# Shaping a minibinder for an IrrE-like domain

The target is an IrrE N-terminal-like domain-containing protein, or possibly one domain of it. Its binding site spans several strands and their neighboring loops.

Target sequence: MKFVIRDLVKQLCKKYNTNNPYELADYLKINILNWDLHEEINGFYKYEKRNRFIVINNNLSPSMQRTVCAHELGHAILHTHANTPFLRKNTFFSVDKLEIEANTFAALLLIDDTTINLGDTKACIAYKNNIPVELLEFYTFY

Starting 72-residue minibinder: SLYVEFIEIIVKAKSVAEIVERIARLLSKFAGDPELQRLMKRLEALRGKGFSATIKVLGELAIFVNRMEKKQ

In silico complex, binder last:
């Protein structure tokens, strides 16, 4: 599954010349909404009548909002008809296969491998890419 | 939590009609609240429409539910 997700992410980024999840959502005609959600909810993805919606918790930090957008974009592409909220308690630690795949998509999308130098720590890579360091657990170096 | 249940209804429901029914049941103990009454009337009017039409009302309901959960 990780090789399939990696190839899909590479294809998307090359096709649209961006790894910005907001720009990709726009190109793919996926609706992005910002709601004031309870802190227990990072966001969610919903599919309804051939429309795809990404709802992001407006109260998250900008870095976390971007990460949530990438995570929900993963659901929009990999799990188009599956509808599950992204809960704060499950951030980066879920054993749910669909959530793991969405985090993998987000990691592979948000980490620009051209910015990675030999010897970079996970913390350095996370800083360079403006992502939570925990997302690096889902990234595969090839 | 009440808020997580509210969000799960919105995410998992297959139609606006289902959203209306399940939210009304979830929030039944607040049925006397005038703000909830106004929001539910607006949502009920959208029963035959798609999710896009409900976005504004559901956003306002999310704020209401969050406020009510904090009062508990």
């Amino acid at each position: 599954m990780k090789f399939v997700i990696r190839d899909l992410v590479k294809q998307l980024c090359k096709k649209y010349n961006t790894n910005n999840p907001y720009e990709l959502a726009d190109y793919l005609k996926i609706n992005i909404l910002n709601w004031d959600l309870h802190e227990e909810i990072n966001g969610f993805y919903k599919y309804e009548k051939r429309n795809r919606f990404i709802v992001i918790n407006n109260n998250l930090s900008p870095s976390m909002q971007r990460t949530v957008c990438a995570h929900e974009l993963g659901h929009a592409i990999l799990h188009t008809h599956a509808n599950t909220p992204f809960l704060r308690k499950n951030t980066f630690f879920s054993v749910d296969k669909l959530e793991i795949e969405a985090n993998t998509f987000a990691a592979l999308l948000l980490i620009d491998d051209t910015t990675i130098n030999l010897g970079d720590t996970k913390a350095c890579i996370a800083y360079k890419n403006n992502i939570p360091v925990e997302l690096l657990e889902f990234y595969t170096f090839y | 939590s009440l808020y997580v249940e509210f969000i799960e209804i919105i995410v998992k429901a297959k139609s606006v009609a289902e959203i209306v029914e399940r939210i009304a049941r979830l929030l039944s103990k607040f049925a006397g609240d005038p703000e909830l009454q106004r929001l539910m009337k607006r949502l009920e009017a959208l029963r035959g429409k798609g999710f896009s039409a409900t976005i504004k009302v559901l956003g306002e309901l999310a704020i209401f539910v969050n406020r009510m959960e904090k009062k508990q």

Every structure and effect here comes from a computational model's assessment of the interface, not from measurement. Each mutant is compared with the parent, the best design so far. Residues belong to the binder unless identified as the target's.

## G50->M + I55->F

What follows from enlarging a loop glycine and a helix 4 isoleucine?

Prediction: Binding is weaker. In the parent, I55 rests against target L33, W35 and F53. Phenylalanine may crowd that patch, but the mutant cannot be placed reliably.

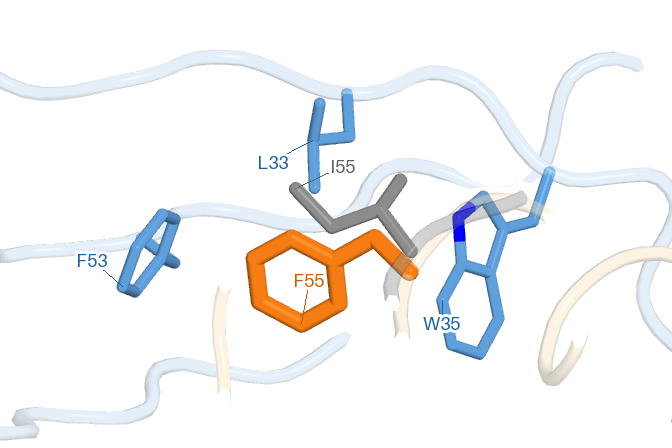
I55->F beside target L33, W35 and F53, with the old side chain gray, the new one orange and target residues blue. Only one of the repeated predictions is pictured each time, with dashes for its possible hydrogen bonds; the description keeps to bonds found in a majority of the models.

## N66->S + E69->Q

How does helix 4 fare with a shorter polar residue and one less charge?

Prediction: Affinity rises, and both substitutions are kept. Q69 hydrogen-bonds to target E40, probably relieving the repulsion between two neighboring glutamates. Position 66 only grazes target H38 in either form.

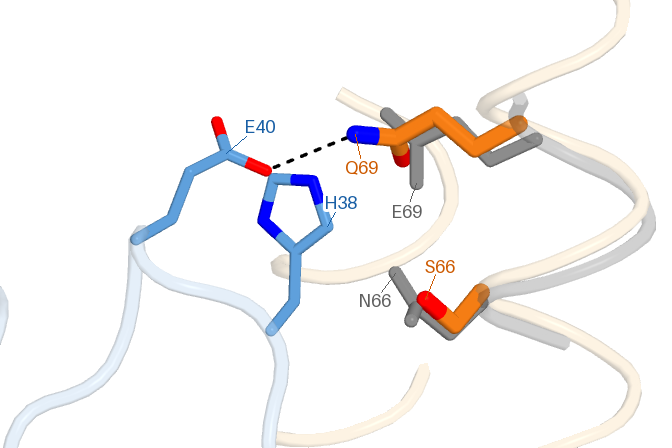
N66->S + E69->Q near target H38 and E40.

## F51->R + L58->F

What if helix 4 loses one aromatic ring and gains another?

Prediction: Affinity falls sharply, with no dependable bound model. The parent's F51 lies against target K46, E48 and F53, where arginine may lose ring packing and repel the lysine.

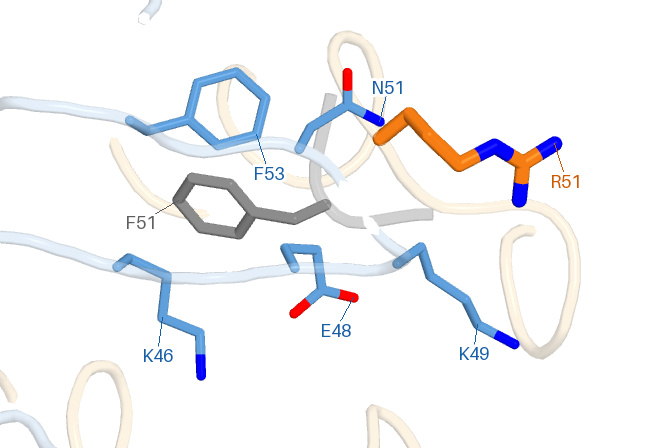
F51->R among target K46, E48 and F53.

## S1->P + L58->Y

What do an N-terminal proline and a helix 4 tyrosine do?

Prediction: The pair is unfavorable. Y58 makes fuller contact with target W35, but proline lacks serine's hydrogen bond to target E40, and Y3 leaves target L37. These losses may outweigh the added packing.

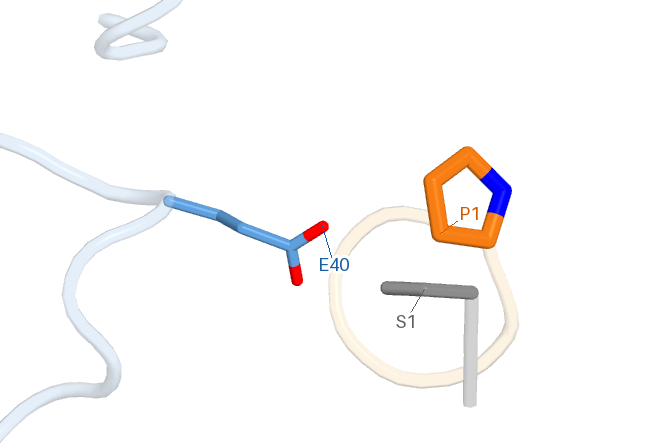
S1->P next to target E40.

## Y3->F + K70->R

Do conservative substitutions in helices 1 and 4 matter?

Prediction: Binding is stronger, making this the parent. R70 forms a salt bridge with target E39, where lysine had no lasting partner, and I63 gains contact with target D36. F3 loses a hydrogen bond to the target H38 backbone but still nestles against target L37, H38 and I41. The salt bridge plausibly contributes, though neither substitution is tested alone.

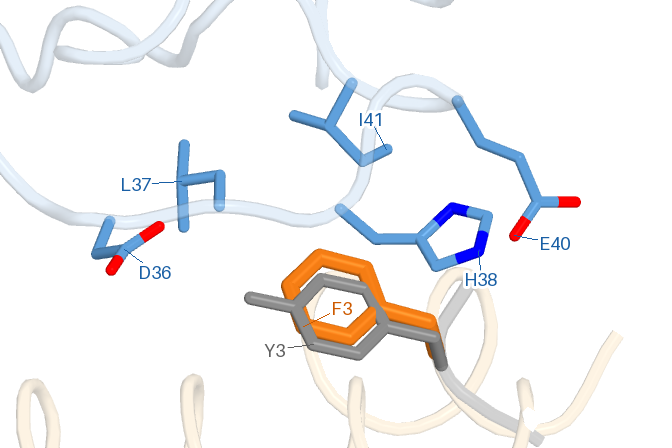
Y3->F against target L37, H38 and I41.

## I7->V + S66->D

What comes of trimming a helix 1 side chain and adding an acid to helix 4?

Prediction: Affinity falls. V7 retains target I41 and F44 but no longer reaches target P85, suggesting that isoleucine's extra carbon is useful. D66 settles against target H38, while I63 loses target D36.

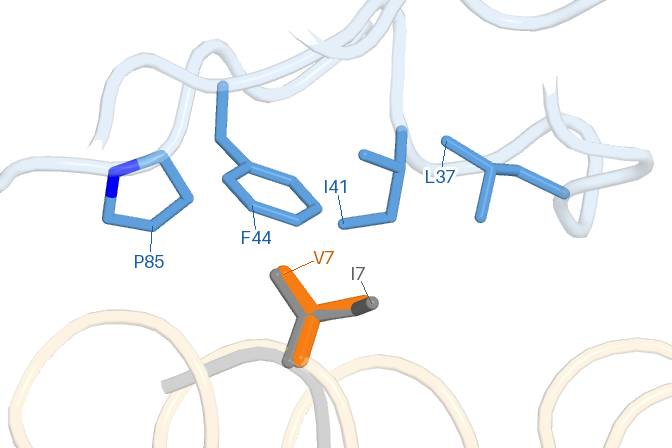
I7->V with target I41, F44 and P85.

## F51->Y + I63->M

How does helix 4 respond to an added hydroxyl and an unbranched side chain?

Prediction: Binding is much weaker. Y51 keeps phenylalanine's partners, and M63 still meets target D36, so the contacts do not explain the drop.

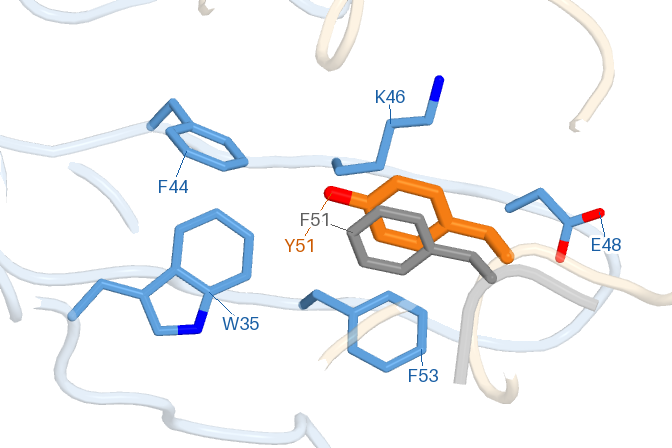
F51->Y near target K46, E48 and F53.

## V11->A + L58->F

What happens when a helix 1 residue shrinks and a helix 4 residue grows?

Prediction: The combination is strongly unfavorable. A11 keeps target F44 but loses the target loop at N83, T84 and P85, probably because a methyl is too short. F58 meets target W35 as leucine does, though its bulk may also cost something.

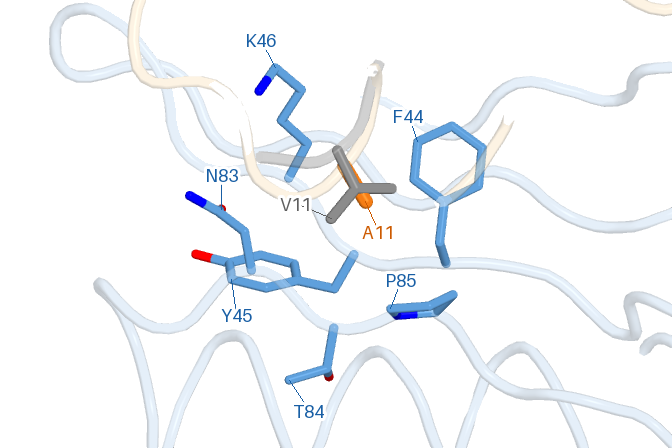
V11->A beside target F44, N83, T84 and P85.

## I7->F + I10->Y

How do two more aromatic rings suit helix 1?

Prediction: Affinity falls steeply. Both parent isoleucines sit against target F44, where rings may not fit; the mutant's own placement is uncertain.

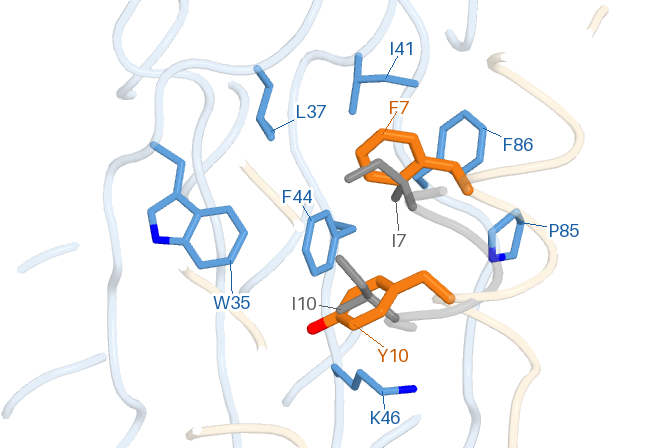
I7->F + I10->Y around target I41, F44 and K46.

## I7->V + F51->I

What results from smaller hydrophobic residues in helices 1 and 4?

Prediction: Binding is far weaker, and no reliable complex emerges. Shrinking both residues plausibly loosens the fit at target F44 and F53 together.

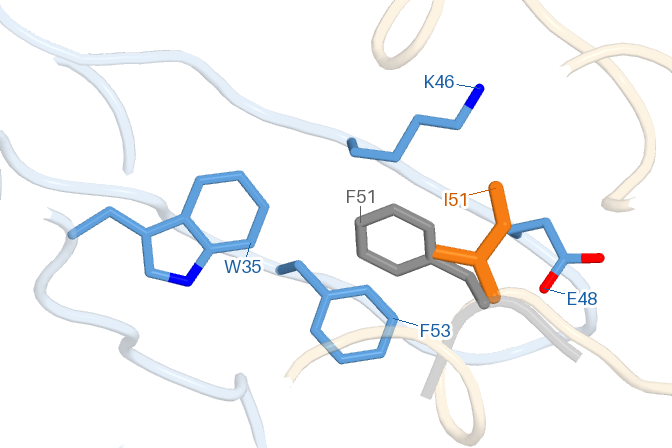
F51->I facing target K46, E48 and F53.

## L58->F + R70->E

What does helix 4 make of a new ring and a reversed charge?

Prediction: Affinity falls a long way. The salt bridge to target E39 disappears, and the two acids may repel. F58 keeps target W35, but appears in two earlier large losses and could share responsibility.

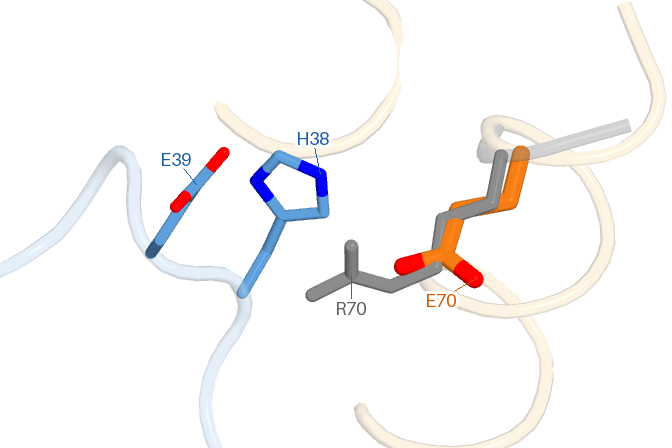
R70->E near target H38 and E39.

## V20->T + I63->P

What about threonine in helix 2 and proline in helix 4?

Prediction: The pair is favorable and carries forward. Position 20 has no persistent target contact either way, and P63 only brushes target D36, which isoleucine leans on. The contacts leave this gain unexplained.

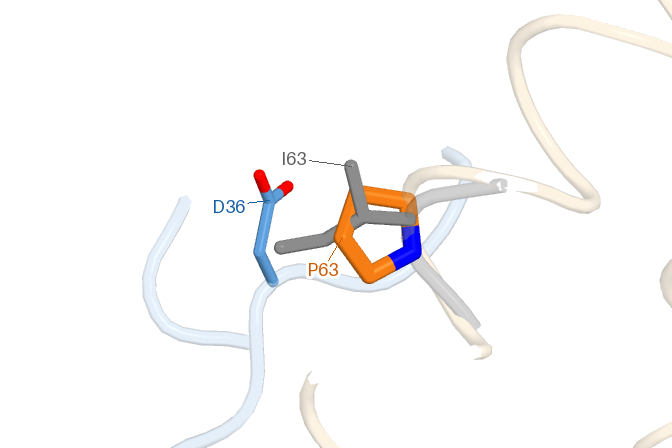
I63->P beside target D36.

## V11->Y + G59->L

How does extra bulk in helices 1 and 4 play out?

Prediction: Binding is much weaker, with no trustworthy arrangement. The parent's V11 fits against target F44 and P85, and G59 skims target W35; either spot may lack room.

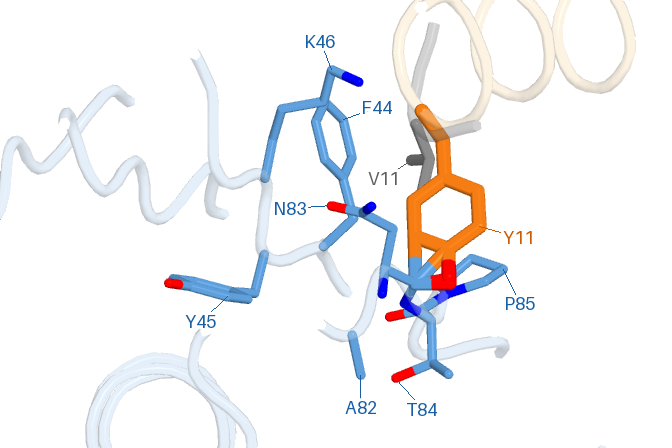
V11->Y among target F44, N83, T84 and P85.

## K49->Y + F51->W

What is the effect of large aromatics where a loop enters helix 4?

Prediction: Affinity falls. W51 preserves the side-chain contacts but loses the backbone hydrogen bond to target E48, perhaps because the larger ring shifts the chain. Y49 finds no steady partner.

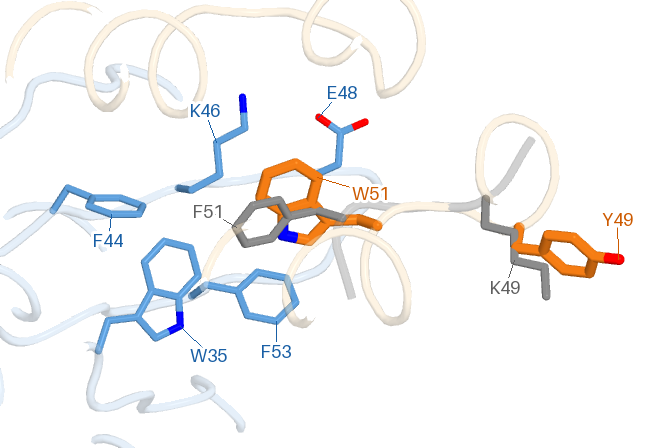
K49->Y + F51->W with target K46, E48 and F53.

## A13->F + I55->K

What if a loop gains a ring and helix 4 a positive charge?

Prediction: The result is highly unfavorable. F13 adds packing against target K46 and E48, but I10 loses its backbone hydrogen bond to that lysine. K55 keeps target L33 and loses target F53; its charge probably suits this nonpolar patch poorly.

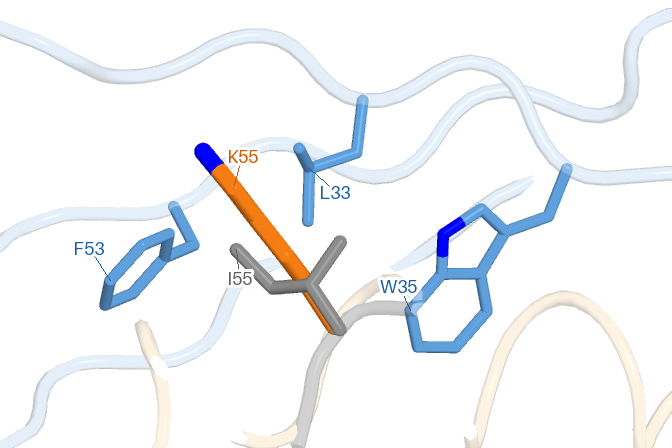
I55->K against target L33, W35 and F53.

## G50->Y + S52->W

How do rings on either side of F51 fare?

Prediction: Affinity falls substantially. W52 reaches target N31, N51 and F53, while Y50 makes no lasting contact. F51 loses target K46 and its backbone hydrogen bond to target E48, suggesting that its new neighbors displace it.

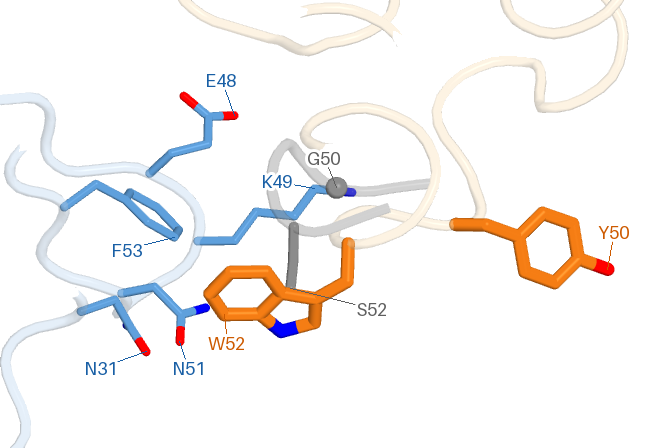
G50->Y + S52->W near target N31, E48, N51 and F53.

## The resulting design

The best design carries Y3->F + V20->T + I63->P + N66->S + E69->Q + K70->R. Its predicted binding is far stronger than the start's, and its interface is modelled with confidence.

Final sequence: SLFVEFIEIIVKAKSVAEITERIARLLSKFAGDPELQRLMKRLEALRGKGFSATIKVLGELAPFVSRMQRKQ

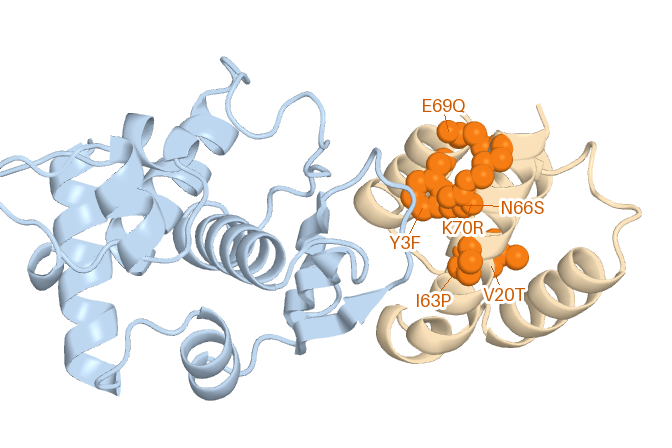
The final complex, with the target pale blue, the binder pale orange and side chains that differ from the start as orange spheres.

## What this target wants

The predictions favor two closely fitted hydrophobic surfaces. On helix 1, F3 covers target L37, H38 and I41, while branched I7, I10 and V11 gather around target F44, and the backbone at 10, 11 and 13 hydrogen-bonds to target K46. On helix 4, they favor phenylalanine at 51, with its backbone bond to target E48 intact, and aliphatic I55 and L58 over target L33, F53 and W35.

Near the target's acidic E39 and E40, the preference is for hydrogen-bond donors: S1, Q69 and R70, although the R70 salt bridge is not among the final model's steady contacts.

The predictions discourage acids at 69 and 70, resizing 7 or 11, replacing or crowding F51, charge at 55, and rings at 55 or 58. Because substitutions come in pairs, each single-position preference remains an inference.